# Fitting a nanobody to the strands of ribosomal protein bL21

A surface made of β-strands asks a binder to satisfy several kinds of chemistry at once. At this site on bL21, a protein of the large bacterial ribosomal subunit, valines, leucines and tyrosines lie among lysines and aspartates, and exposed backbone offers hydrogen bonds. A nanobody must cover the nonpolar side chains while accommodating the polar groups beside them.

Target sequence: MSKEYAVINAGSKQYVVSQGDILRIETVGKEKGEEITFTPIAIKNGDLLVTDKEVLKDKSVKGTVVRNGRAKKIVVFKMKRRKDERKKRGHRQNFTEVKITGIA

Starting nanobody: QVKLEESGGGLVQAGRSLRLSCAASEHLSSFLLMGWFRQAPGKERESVAVIVTEDGITSYADSVKGRFTISRDNAKKTLYLQMNSLKPEDTAVYYCAAWPRRPGRESSWGQGTQVTVSS

Residues are numbered sequentially along each chain, without an antibody numbering scheme. Every structure and change in binding described here comes from computation, not measurement.

Initially, the nanobody's CDR1 sits on target Y5, CDR2 covers the stretch from K44 to T51, and CDR3 runs along K13 to V16 and reaches V7 and D21. Each variant is compared with the template, meaning the best design so far. All mutations are in the nanobody.

## 1. I57V+R105Y+S107R

The combination I57V+R105Y+S107R is predicted to diminish binding, and the variant has no reliable pose. In the template, I57 of CDR2 rests on target D47 and L49. In CDR3, R105 grazes target Q14 to V16, while S107 hydrogen-bonds to Q14. A shorter residue at 57 or a bulky one at 107 could be responsible, but the effects cannot be separated.

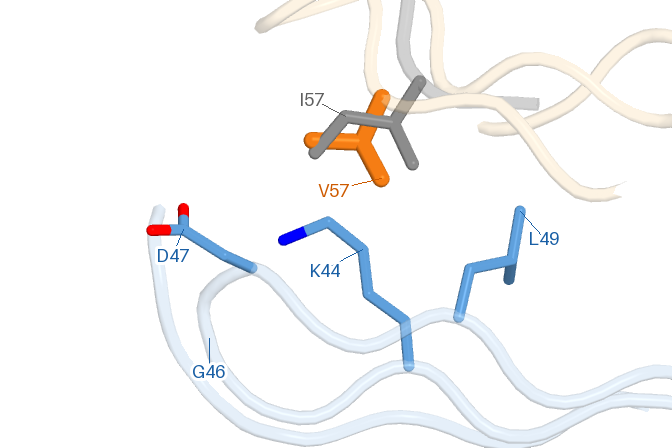
I57V near target K44, G46, D47 and L49, with the old side chain gray, the new one orange and target residues blue. These views use one predicted model apiece and draw its polar contacts as dashes; the text counts only contacts that most of the models share.

## 2. W99R

W99R is predicted to be damaging. The CDR3 tryptophan covers target V7 and V16, and with arginine no dependable complex emerges. These valines offer nothing to balance a charge, which probably makes them poor partners for arginine.

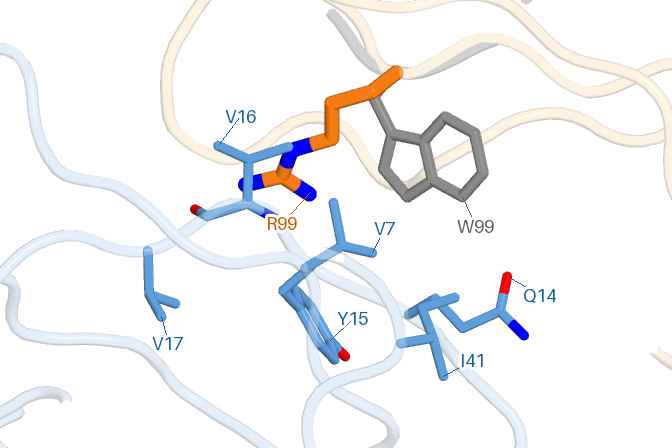
W99R laid onto the earlier design's pose, with target V7, Q14 to V17 and I41.

## 3. L32I

Predicted binding is essentially unchanged by L32I. This CDR1 residue keeps its contact with target Y5 and now also reaches V16. Moving the branch of a nonpolar side chain seems to be accommodated, but the added contact brings no clear benefit, and the template stays.

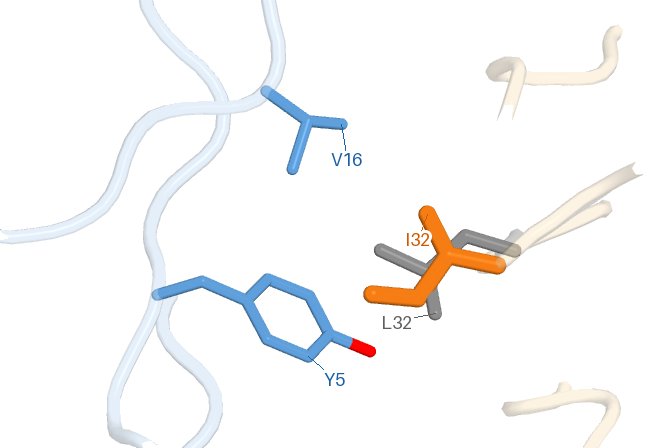
L32I beside target Y5 and V16.

## 4. L32Y

Tyrosine at the same position, L32Y, is predicted to diminish binding. Leucine lies against target Y5, whereas the variant cannot be placed with confidence. The space may suit a compact aliphatic group better than a ring with a hydroxyl.

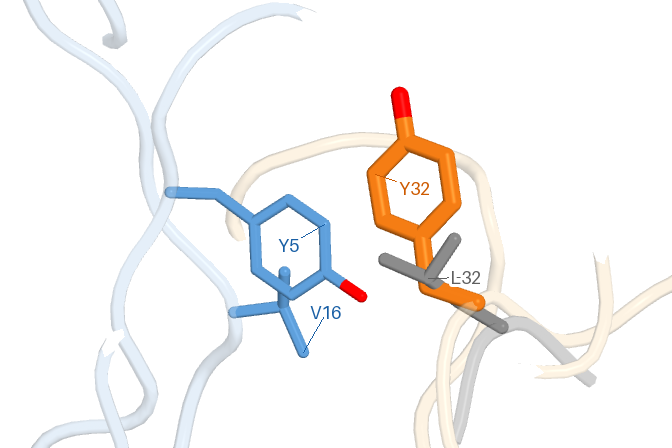
L32Y beside target Y5 and V16.

## 5. D55V+I57D+G104R

Together, D55V+I57D+G104R are predicted to be damaging, leaving the binding mode uncertain. In the template, D55 forms a salt bridge with target K44, I57 contacts D47 and L49, and G104 makes a backbone hydrogen bond with V16. The variant removes the bridging carboxylate, introduces another where target D47 could repel it, and replaces a flexible glycine. Any of these could contribute.

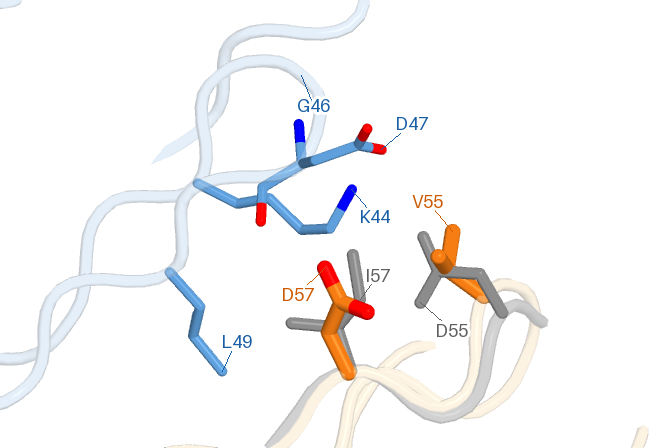
I57D and D55V laid onto the earlier design's pose, with target K44, G46, D47 and L49.

## 6. E106P

E106P is predicted to boost binding and becomes the template. The CDR3 glutamate lies against target K13 and Y15 and forms a salt bridge with the lysine. Proline keeps the packing but gives up the bridge. Elsewhere, nanobody I57 gains contact with target K44, and G104 loses its backbone hydrogen bond to target V16.

An exposed salt bridge often contributes little, because water competes for both charges. Proline may more than compensate by stiffening the loop and presenting a nonpolar ring to the tyrosine and the lysine's hydrocarbon stem.

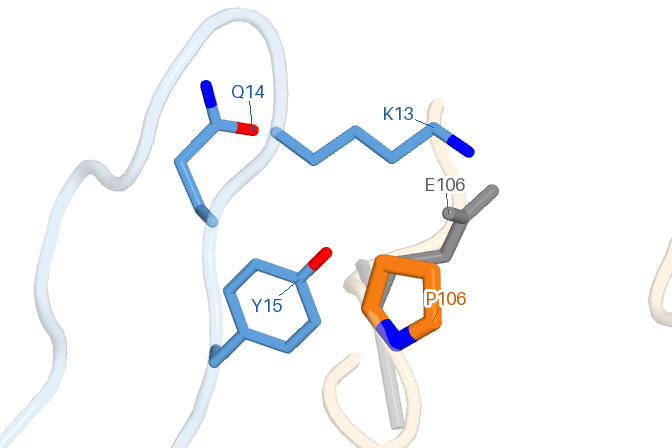
E106P beside target K13, Q14 and Y15.

## 7. W99F

The smaller aromatic in W99F is predicted to be advantageous, and it is carried forward. In the current template, tryptophan touches target V7, Q14, Y15 and V16. Phenylalanine keeps only the valines, while nanobody L33 gains contact with target Y5. A compact, wholly nonpolar ring may fit the valines better and let CDR1 settle alongside.

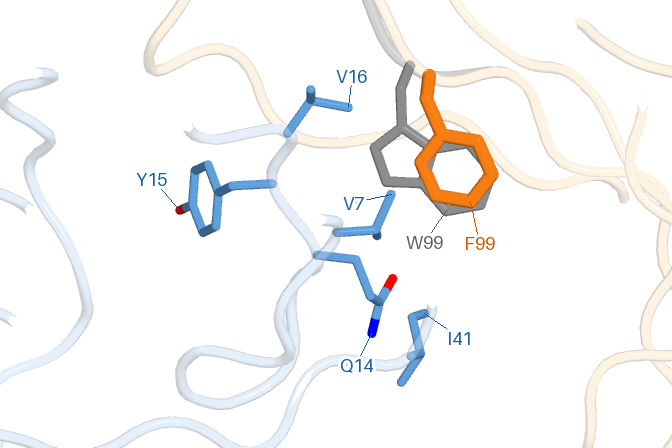
W99F with target V7, Q14, Y15, V16 and I41.

## 8. S59F

S59F is predicted to diminish binding sharply. The CDR2 serine sits against target L49 and T51 and hydrogen-bonds to the threonine. Phenylalanine cannot make that bond and needs much more room, which may be why no credible pose is found.

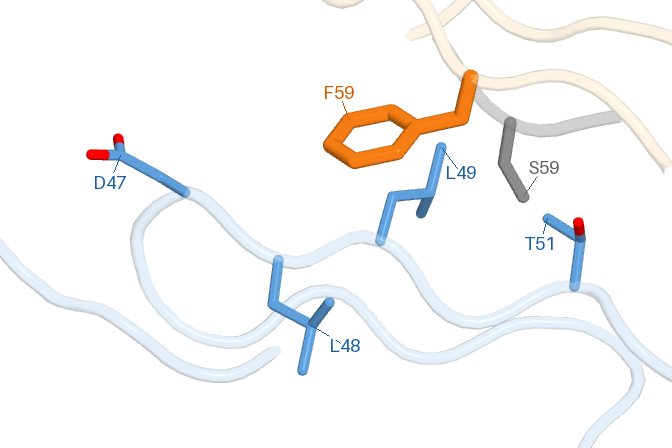
S59F near target D47, L48, L49 and T51.

## 9. F99L

F99L is predicted to be severely damaging. Leucine still touches target V7 and V16 and adds Y15, so the contacts do not explain the loss. Taken with the other variants here, the result suggests that a flat aromatic ring matters and that hydrophobicity alone is insufficient.

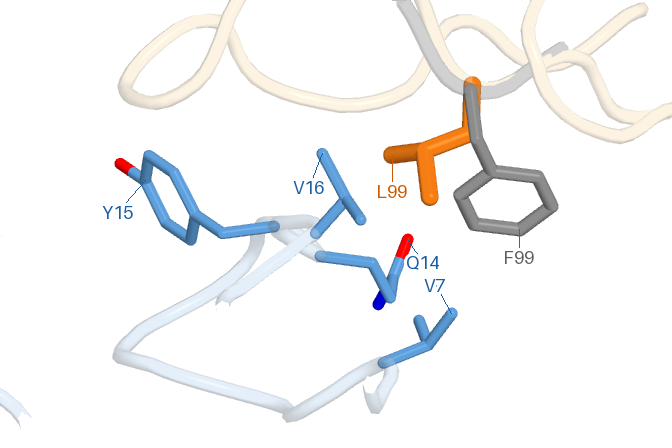
F99L with target V7, Q14, Y15 and V16.

## 10. L32I

On the template carrying E106P+W99F, L32I is predicted to boost binding and is kept. Leucine and isoleucine both contact target Y5 and V16 here, and nanobody L33 loses its packing against Y5, so the contacts offer no clear reason for the gain. The same mutation is neutral in variant 3, suggesting that its value depends on how CDR3 sits nearby.

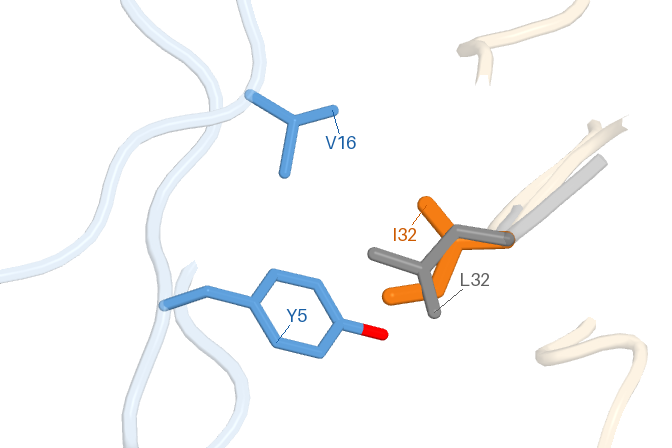
L32I beside target Y5 and V16.

## 11. R105E

The charge reversal R105E is predicted to be tolerated without improving binding, so arginine stays. Both side chains only brush target Q14 and Y15. Charge at this CDR3 position appears to matter little.

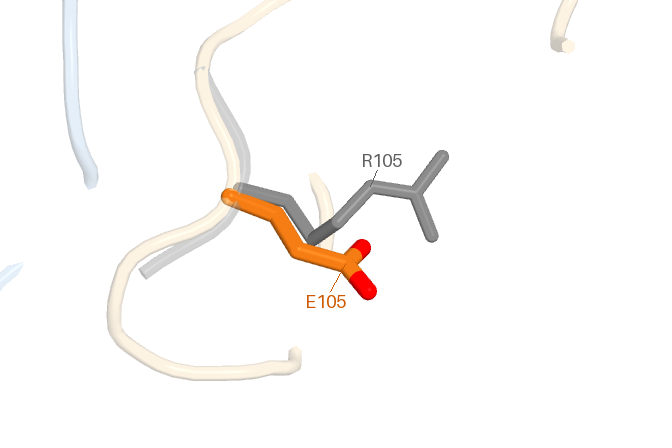
R105E, with no target residue close enough to be drawn.

## 12. S107A

Removing a hydroxyl through S107A is predicted to be advantageous, and the mutation joins the template. Alanine keeps the packing and backbone hydrogen bond with target Q14, losing only the serine's additional hydrogen bond. That bond may not repay the cost of stripping water from the hydroxyl.

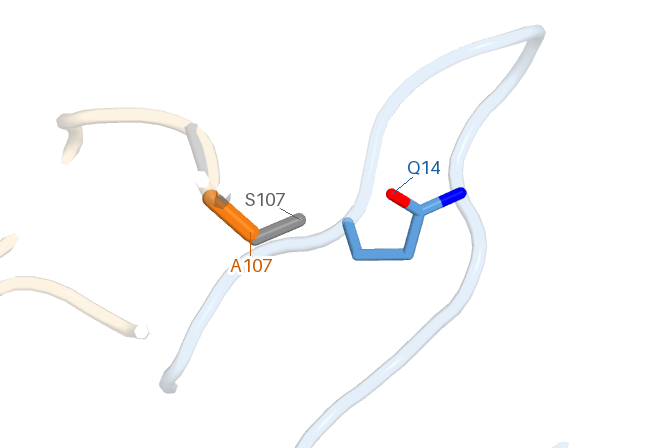
S107A beside target Q14.

## 13. L33R+S59K+P103G

L33R+S59K+P103G is predicted to diminish binding greatly, with no trustworthy pose. In the template, L33 lies at the edge of target Y5, V7 and L49, S59 hydrogen-bonds to T51, and P103 skims D21. Placing charges near nonpolar surface and loosening CDR3 are both plausible costs, though no single mutation can be blamed. Like variant 8, this one replaces the small serine with something much larger.

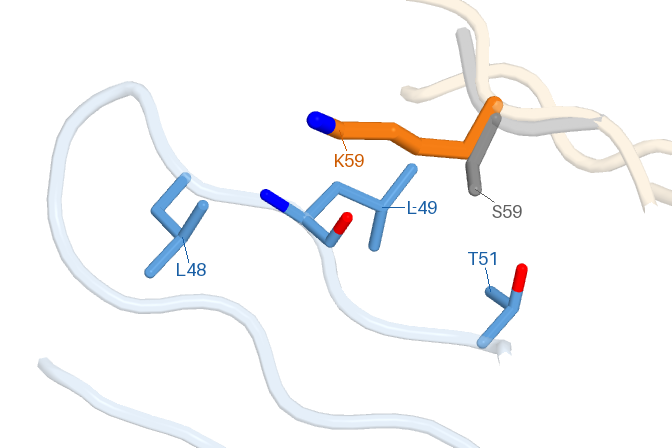
S59K laid onto the earlier design's pose, with target L48, L49 and T51.

## 14. L33M+E54D+P103V

The set L33M+E54D+P103V is predicted to boost binding, and all three mutations enter the template. Where L33 only grazes the target, methionine packs against Y5 and A42. Valine at 103 likewise turns a glancing contact with target D21 into a steady one. Neither acid at CDR2 position 54 contacts the target consistently. Closer packing at 33 and 103 is a reasonable explanation, but no mutation is tested alone.

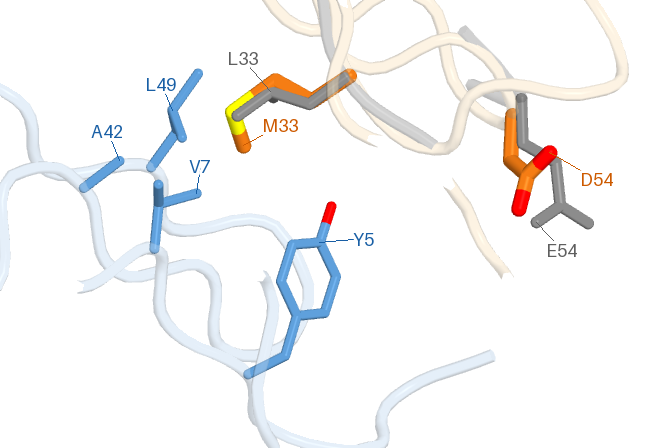
L33M and E54D, with target Y5, V7, A42 and L49.

## 15. V50D

V50D is predicted to be highly damaging. The CDR2 valine rests on target T51, whereas aspartate scarcely reaches L49 and the whole pose shifts. Nanobody I32 loses target Y5 and V16, and M33 loses A42. New contacts appear, from nanobody M33 to target V16, F37 to V7 and S59 to K44, the last a hydrogen bond, but they do not compensate. The shift probably reflects the cost of burying a carboxylate against this largely nonpolar patch.

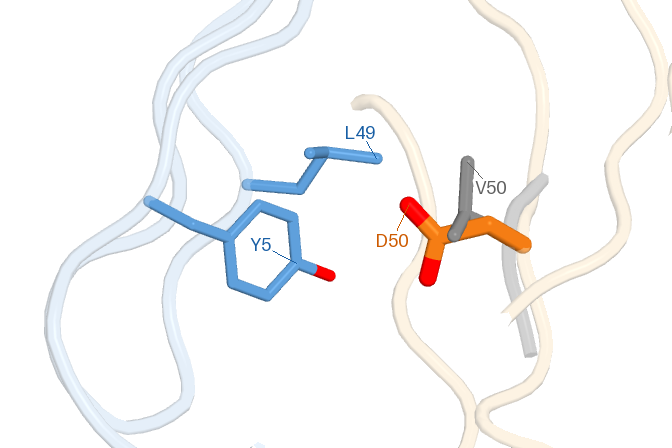
V50D with target Y5 and L49, the old binder laid onto the new pose.

## 16. R105M

With R105M, predicted binding stays about level, and the template is unchanged. Methionine, like arginine, makes only marginal contact with target Q14 and Y15. Positive, negative and nonpolar side chains thus perform similarly here.

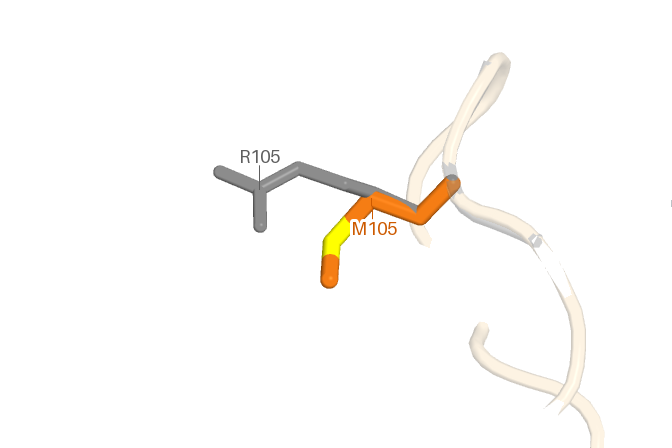
R105M, with no target residue close enough to be drawn.

## The resulting design

The best design is variant 14, which carries L32I+L33M+E54D+W99F+P103V+E106P+S107A. It is predicted to bind far better than the starting nanobody, with a confidently modelled interface.

Final nanobody: QVKLEESGGGLVQAGRSLRLSCAASEHLSSFIMMGWFRQAPGKERESVAVIVTDDGITSYADSVKGRFTISRDNAKKTLYLQMNSLKPEDTAVYYCAAFPRRVGRPASWGQGTQVTVSS

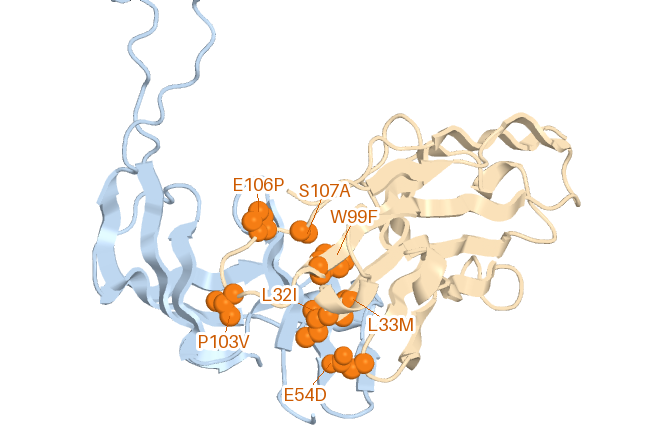
The final complex, with the target pale blue, the nanobody pale orange and side chains that differ from the start as orange spheres.

## What this target asks of a binder

The predictions favor closely fitted nonpolar side chains over the target's Y5, V7 and V16. Phenylalanine is the preferred residue at nanobody position 99, ahead of tryptophan, while leucine and arginine fare poorly. Position 32 favors a compact aliphatic residue over tyrosine, with isoleucine best once CDR3 is adjusted. M33 and V103 fit well, although their support comes from a combined variant.

Along target K13 to Y15, the predictions favor proline at nanobody 106 and alanine at 107, even at the expense of polar side-chain interactions. Target Q14 remains hydrogen-bonded to the nanobody's A107 backbone and framework W109. Position 105 offers room to vary.

In CDR2, the favored design keeps V50, V52 and I57 over the surface around target L49 and T51, the small S59 hydrogen-bonded to T51, and D55 paired with K44. Nanobody D55 and D62 remain near like charges on target D47 and D52, and the benefit of relieving either is unresolved. The clearest things to avoid, according to the predictions, are bulk at nanobody 59, an acid at 50 and loss of the aromatic ring at 99.